Antibody Fv variants against a cupin type-2 domain-containing protein

The target is a cupin type-2 domain-containing protein, from a family known for its compact beta-barrel fold. The site lies mostly on beta strands, where aromatic and aliphatic side chains sit alongside a few polar and charged ones.

Target sequence: MKTFKMISISLLGLFLALSANVRAQDPITAAPNVYKKVILDNDKVRVMQVEFAPGDVAPWHSHPDHFAYALTDGKLEITDKDKSPVVAEIKAGEALFLNATTHMAKNIGETTLKMIVTELKATKKN

Starting Fv: VH: EVQLVQSGAEVKKPGASVKVSCKASGYNFTEYIMHWVRQAPGQGLEWIGGIFPAFDLAVYRRKFQGRVTMTADTSTSTVYMELSSLRSEDTAVYYCARLVPFTENDVWGQGTLVTVSS VL: DVQVTQSPSSLSASVGDRVTITCRSSQSFNFSGDDFFLSWYLHKPGKAPQLLIYEASTRASGVPDRFSGSGSGTDFTLTISSLQPEDFATYYCMQFYPFTFTFGQGTKVEIK

The two are predicted to dock like this:
């Protein structure tokens, strides 16, 4: 061991690095390989075009309350923060409501999954 | 298997409202958008709007905005379309449909004739 | 709103004729690899519309080979290579743009 102080500095540096990653949790920034295009962004919703090629990973990102509308069949492994991975079988035409979350997802299917993801914006206070 | 059954024909006067129901069976009702399409006599098909049953969220064609309201009752797997301030040009057959644009899995209701006459 | 214009509005044809119907939308919507959300429907009075073509060019199951769809972007074509007696109907294109559908005004194909 070089010094006890060096270990303490390393732990603080790691903690700050984890804090710096909060800004990269927006899906457009965190997963540009999957969140391809913003179709509409107004004071009520943000509508995004989403494409997962086979094996694609959407890294950890956060959504407010949102829903996904599937344009193709697909198979995602979805991991919510602090939870075990789950497999979602997706059917074309399905619309799935999801509460606000931080998650990652992987296309574990054989085909490209195409979806429209709509984030719901908070209503203004009276 | 998958079925959409609509309420019966309606006759209304100008200025009134009509509420058409569409009961779904044979699939997970809350997981699919339900659409409404109409055809007036001698006219083409016209999309009116669609509702996401799980979200209390509907999208309407602009010309119907303010006159149409779509609602869903998940306990009975039924969607409703209400059209207000009726005019003679609203005379049409109204269809509910589960449309899936990227597939061949369309399902249509039998249609409901709405007649608006003095 | 997306506008969709179909041409012609009607036509008269004989059995065996080649029929071409065009569809132009005011906006395109596609994914990588040019997957266009333009469908073609056949509609006869008293029946629900029947899907013929989806994704601009993919034939629905059970639809005869004489029906083909082509085009990209905003310009699309339905071709019936040899018209049959059962093909006299009204044809619609339909554009999906999240989360709306827009039908063309229709093309009535009548017997000459």
């Amino acid at each position: 061991m070089k010094t006890f102080k060096m270990i303490s500095i390393s732990l603080l540096g790691l903690f700050l690095a984890l804090s710096a990653n909060v800004r990269a949790q927006d899906p457009i920034t965190a997963a540009p390989n999957v969140y391809k295009k913003v179709i509409l962004d107004n004071d009520k919703v943000r509508v995004m075009q989403v494409e997962f090629a086979p094996g694609d990973v959407a890294p950890w990102h956060s959504h407010p309350d949102h829903f996904a509308y599937a344009l193709t069949d697909g198979k995602l492994e979805i991991t919510d923060k602090d939870k075990s991975p789950v497999v979602a079988e997706i059917k074309a035409g399905e619309a799935l409501f999801l509460n606000a979350t931080t998650h990652m997802a992987k296309n574990i299917g054989e085909t490209t999954l195409k979806m429209i993801v709509t984030e719901l914006k908070a209503t203004k206070k009276n | 298997e998958v079925q959409l059954v609509q309420s019966g024909a309606e006759v209304k006067k100008p200025g009134a409202s009509v509420k058409v129901s569409c009961k779904a069976s044979g699939y997970n009702f809350t997981e699919y958008i339900m659409h409404w399409v109409r055809q007036a006599p001698g006219q083409g098909l016209e999309w009116i709007g669609g509702i996401f049953p799980a979200f209390d969220l509907a999208v309407y064609r602009r010309k119907f905005q303010g006159r149409v309201t779509m609602t869903a009752d998940t306990s009975t797997s039924t969607v409703y379309m209400e059209l207000s301030s009726l005019r003679s040009e609203d005379t049409a057959v109204y269809y509910c449909a589960r449309l899936v644009p990227f597939t061949e899995n369309d399902v249509w209701g039998q249609g409901t004739l709405v007649t608006v006459s003095s | 709103d997306v506008q969709v214009t179909q041409s012609p509005s009607s036509l008269s044809a004989s059995v065996g004729d080649r029929v071409t119907i065009t569809c132009r939308s005011s906006q395109s919507f596609n994914f990588s690899g040019d997957d266009f959300f333009l469908s073609w429907y056949l509609h006869k009075p008293g029946k629900a519309p029947q899907l013929l073509i989806y994704e601009a060019s993919t034939r629905a199951s059970g639809v005869p080979d004489r029906f083909s769809g082509s085009g990209s972007g905003t310009d699309f074509t339905l071709t019936i290579s040899s018209l049959q007696p059962e093909d006299f109907a009204t044809y619609y294109c339909m554009q999906f743009y999240p989360f709306t559908f827009t039908f063309g005004q229709g093309t009535k194909v009548e017997i000459k």

Numbering runs sequentially along each chain and follows no antibody scheme. Binder residues are labelled VH or VL, and unlabelled residues belong to the target. The site includes hydrophobic Ile39, Phe67, Tyr69, Leu71 and Ile116, charged Glu51 and Lys114, and the stretch from Ala92 to Phe97. Every structure and every effect on binding described here is computed, not measured. Each round makes one substitution in the incumbent, the best design so far.

Round 1 makes VH Y32F in CDR-H1, and predicted affinity is about the same as for the starting design. Phenylalanine lies against Gly93 and Glu94 just as tyrosine does, and elsewhere VL Phe31 picks up Ile116. The hydroxyl seems to add little in this background. The starting design remains the incumbent.

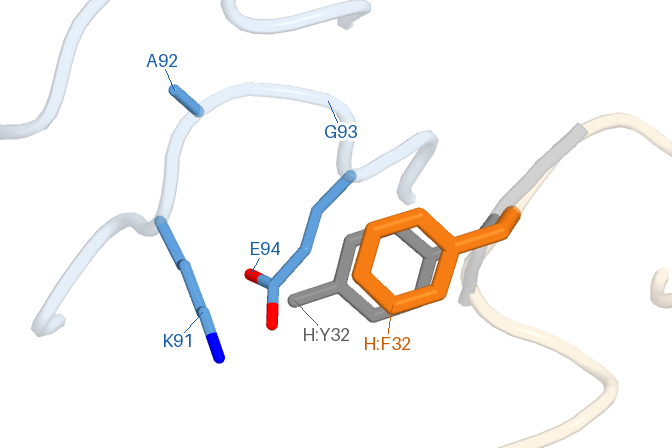
VH Y32F near Gly93 and Glu94, with the old side chain in gray, the new one in orange and target residues in blue. Here and below, any dashes link polar atoms that lie close in one sampled model; the discussion ignores those that don't recur across predictions.

In round 2, VH P101Y in CDR-H3 leaves the modelled interaction essentially unchanged. Proline only grazes Tyr69, and the much larger tyrosine finds no consistent partner on the target, while neighbouring VH Val100 loses touch with Gly93. The added ring apparently contributes no useful packing, and proline stays.

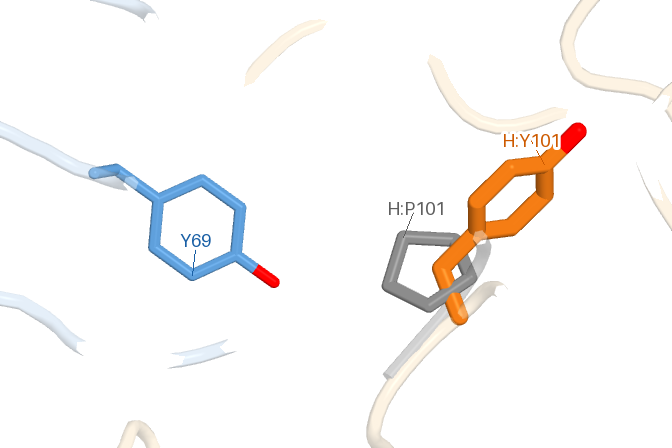
VH P101Y beside target Tyr69.

Round 3, VH F52V in CDR-H2, is predicted to diminish binding sharply. In the incumbent, the phenylalanine ring rests on Phe67 and Ala95, joining two strands of the site. With valine the Fv cannot be placed reliably, so there are no new contacts to read. Valine is hydrophobic too, which suggests that what it lacks is the reach or flat face of the ring. The substitution is dropped.

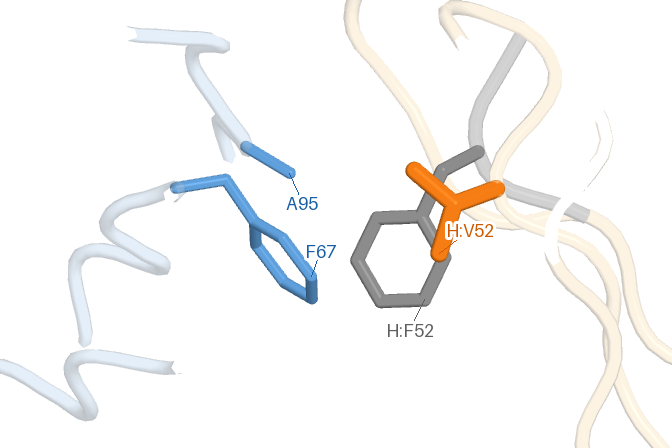
VH F52V with target Phe67 and Ala95.

With VH F102Y in CDR-H3, round 4 comes out level with the incumbent in predicted affinity. Both rings contact Leu71, Thr72 and Lys114. Tyrosine adds a hydrogen bond to Lys114, and VH Pro101 settles against Tyr69. A new hydrogen bond often just replaces bonds to water, which may be why this one brings no advantage. Phenylalanine is retained.

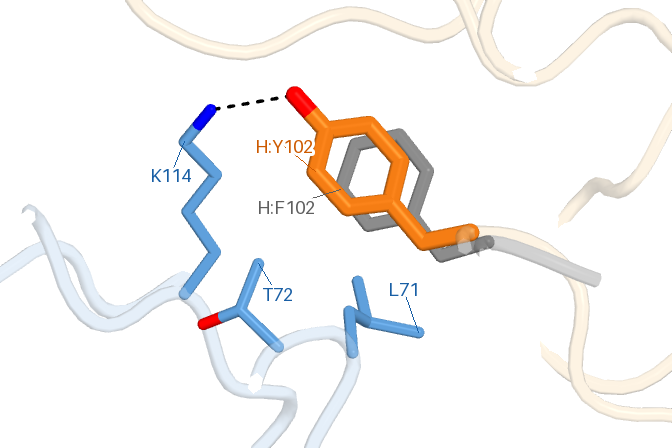
VH F102Y among target Leu71, Thr72 and Lys114.

Round 5 tries VH F55Y in CDR-H2, with no appreciable effect on predicted binding. Phenylalanine touches both Phe67 and Phe97, whereas tyrosine keeps only Phe97. Contact with Phe67 from this position appears dispensable, perhaps because VH Phe52, VH Leu57 and VL Phe99 also cover that ring. The incumbent stands.

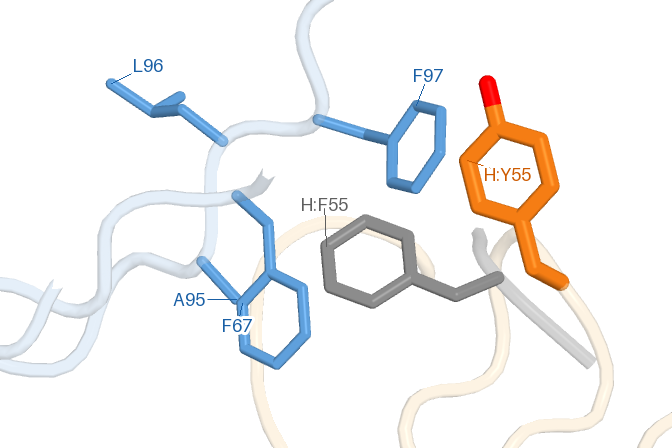
VH F55Y near target Phe67, Ala95, Leu96 and Phe97.

Round 6 makes VL Y97F in CDR-L3, and the modelled interaction gets far weaker. The tyrosine sits against Ile39, and the phenylalanine variant has no dependable binding geometry. That contact does not explain so large a loss, since the ring is still there. The hydroxyl might support the loop's shape or favor a partly exposed position, but this is conjecture. Tyrosine stays.

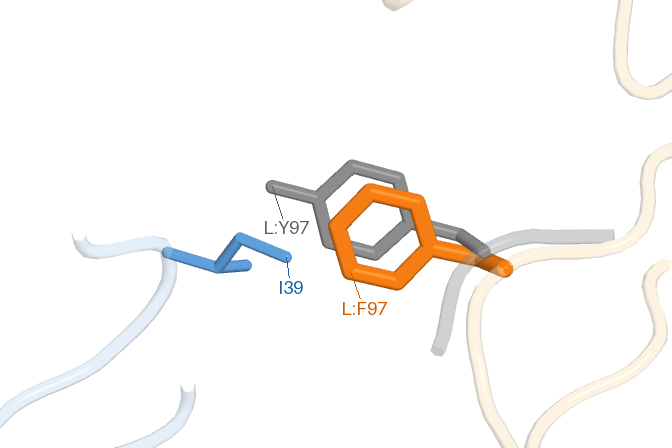
VL Y97F beside target Ile39, with the variant laid onto the incumbent's pose.

In round 7, VH F55I is predicted to boost binding. Isoleucine meets Phe67 and Phe97 as phenylalanine does, and the difference appears nearby, where VH Phe52 now also reaches Leu96 and Phe97. One reading is that a smaller, branched hydrophobic side chain lets that neighbouring ring sit more fully on the strand. This would fit round 5, where exchanging one bulky ring for another brings no gain. The VH F55I variant becomes the incumbent.

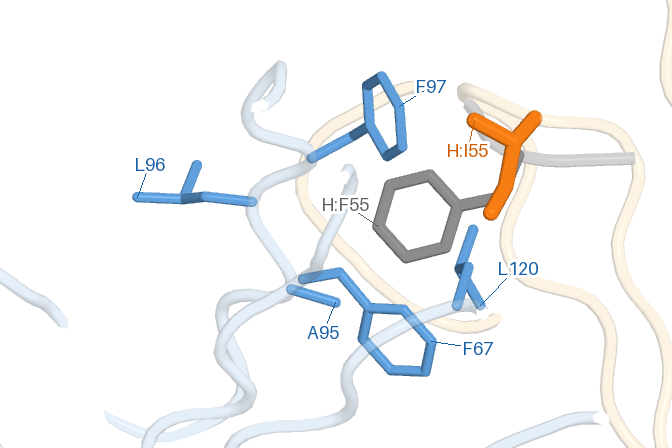
VH F55I with target Phe67, Ala95, Leu96, Phe97 and Leu120.

Round 8 adds VH V100T in CDR-H3, and predicted affinity is higher. Valine contacts Ala92 and Gly93, while threonine keeps only Gly93. Elsewhere, VH Phe102 gains Gly93 and VH Glu31 loses Leu96. Threonine has nearly the shape of valine, with a hydroxyl in place of a methyl, and may suit a spot where small target residues leave polar backbone accessible. No new hydrogen bond to the target appears, however, so the contacts leave the cause open. VH V100T is carried forward with VH F55I.

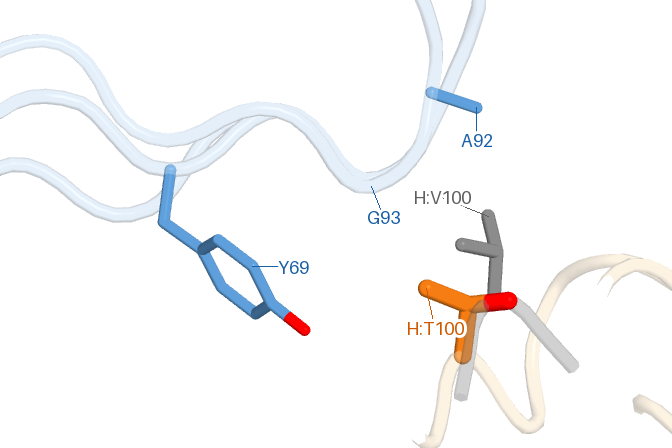
VH V100T near target Tyr69, Ala92 and Gly93.

Round 9 puts VL F31E into CDR-L1, and predicted affinity is far lower. The phenylalanine spans Gln49, Glu51, Leu71 and Lys114, whereas the glutamate variant yields no trustworthy complex. Although Lys114 might look like a partner for an acid, it already pairs with VL Asp35. The likely costs are the loss of broad ring packing and a negative charge placed close to Glu51. The substitution is set aside.

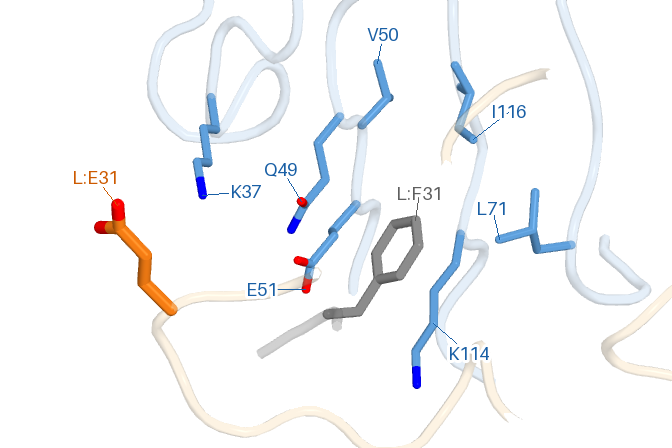
VL F31E laid onto the incumbent's pose, with target residues including Gln49, Glu51, Leu71 and Lys114.

VL N30T, also in CDR-L1, makes little difference to the modelled interaction in round 10. Asparagine and threonine each just brush Gln49. Despite lying next to VL Phe31, this position has little hold on the target with either small polar residue, and asparagine is kept.

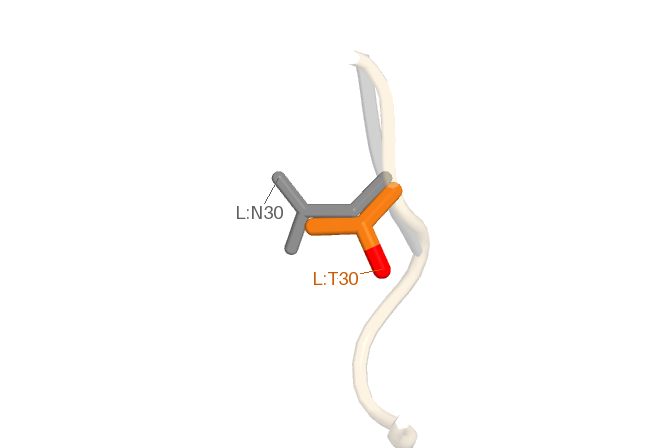
VL N30T, with no target residue close enough to be drawn.

Round 11 makes VH F102L, and predicted binding holds about steady. In the current incumbent the ring lies against Tyr69, Leu71 and Gly93. Leucine only skims Leu71 and Thr72, and VH Thr103 loses its contact with Ala92. Together with round 4, this suggests a tolerant position whose packing matters less than its appearance implies. The incumbent is unchanged.

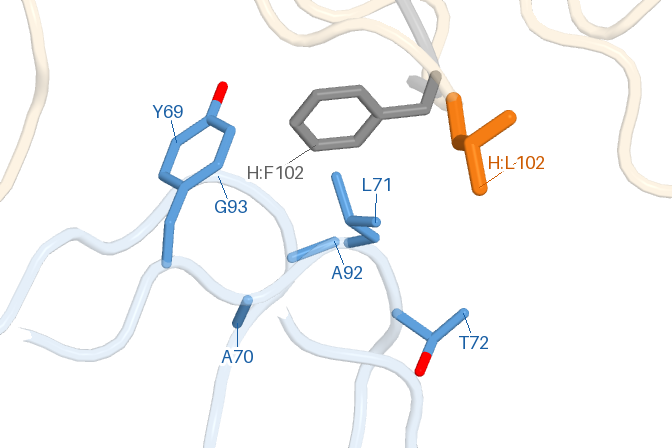
VH F102L with target Tyr69 through Thr72, Ala92 and Gly93.

With VH E31K in CDR-H1, the modelled interaction gets stronger in round 12. The original glutamate sits close to Glu94, acid beside acid. Lysine rests against Glu94 instead, and the main-chain hydrogen bond to the backbone of Ala95 survives. No salt bridge is seen in this model, so the simplest inference is relief of repulsion, possibly helped by a looser attraction between opposite charges. VH E31K joins the incumbent.

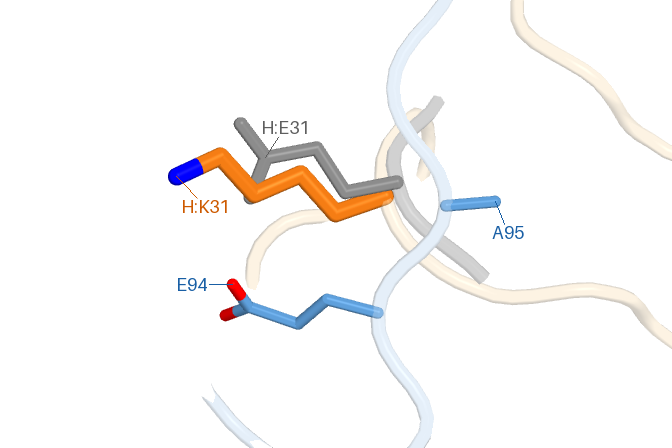
VH E31K beside target Glu94 and Ala95.

Round 13 tests VH L57Y in CDR-H2, and predicted affinity roughly matches the incumbent's. Tyrosine keeps leucine's contact with Phe67 and extends to Val45. This model also shows a salt bridge between VH Lys31 and Glu94. The added contacts bring no clear benefit, and they do not reveal why. Leucine stays.

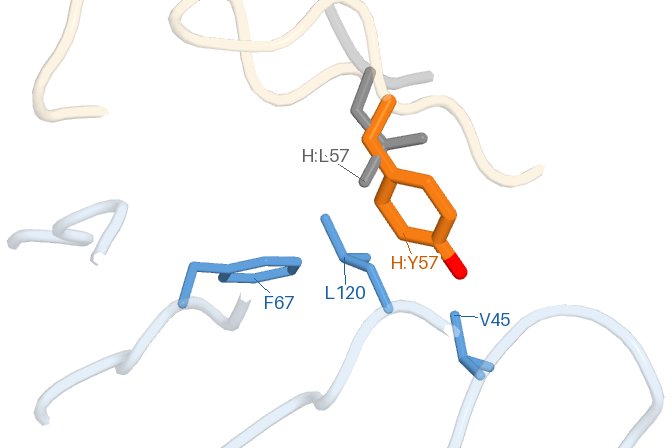
VH L57Y near target Val45, Phe67 and Leu120.

In round 14, VH Y32K is predicted neither to boost nor to diminish binding appreciably. The incumbent's tyrosine touches Gly93 and Glu94 and by now also forms a hydrogen bond to Glu94. Lysine keeps only the packing against Glu94, and VH Thr100 loses Gly93. Unlike in round 12, there is no repelling acid to remove, which may be why another lysine here does not help. Tyrosine is retained.

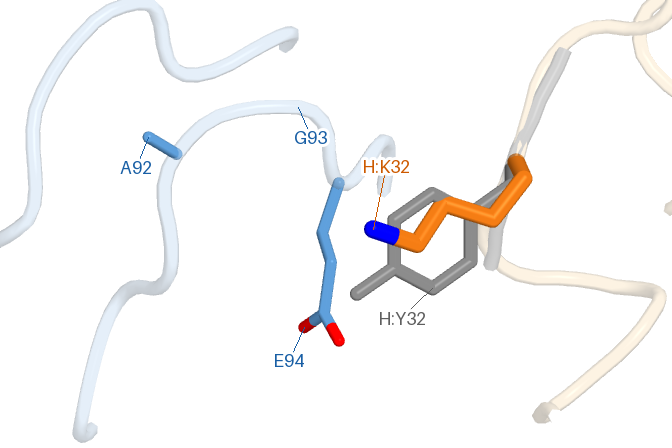
VH Y32K with target Ala92, Gly93 and Glu94.

The best design overall is VH E31K + F55I + V100T, with VL unchanged. Its predicted binding is far stronger than that of the starting design, and its interface is modelled with confidence.

Final Fv: VH: EVQLVQSGAEVKKPGASVKVSCKASGYNFTKYIMHWVRQAPGQGLEWIGGIFPAIDLAVYRRKFQGRVTMTADTSTSTVYMELSSLRSEDTAVYYCARLTPFTENDVWGQGTLVTVSS VL: DVQVTQSPSSLSASVGDRVTITCRSSQSFNFSGDDFFLSWYLHKPGKAPQLLIYEASTRASGVPDRFSGSGSGTDFTLTISSLQPEDFATYYCMQFYPFTFTFGQGTKVEIK

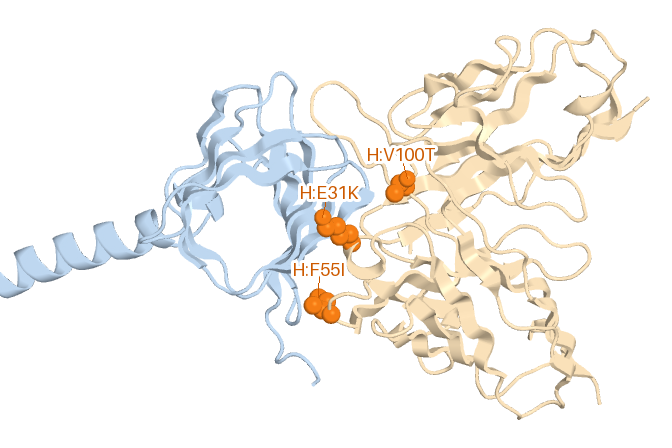
The whole final complex, with the target in pale blue, the binder in pale orange and the side chains of VH E31K + F55I + V100T as orange spheres.

Against this target, the predictions favor a binder that covers the hydrophobic strands with well-placed rings. The clearest cases are VH Phe52 on Phe67, Ala95 and Leu96, VL Phe31 across Gln49, Glu51, Leu71, Lys114 and Met115, and VL Tyr97, hydroxyl included, at Ile39. VH Ile33 and VL Phe29, Phe37, Phe96, Pro98 and Phe99 extend that cover, while VL Ser32 hydrogen-bonds to Glu51 and VL Asp35 pairs with Lys114. These supporting positions are not varied, so their importance rests on the modelled contacts alone.

Along the Ala92 to Phe97 stretch, the predictions prefer isoleucine to an aromatic ring at VH 55, threonine to valine at VH 100, and lysine to glutamate at VH 31. VH 32, 57, 101 and 102 and VL 30 accept the replacements tried without a clear gain, even when contacts are added. The changes they disfavor are shrinking VH Phe52 to valine, removing the hydroxyl of VL Tyr97, and placing an acid at VL 31 near Glu51 or at VH 31 near Glu94.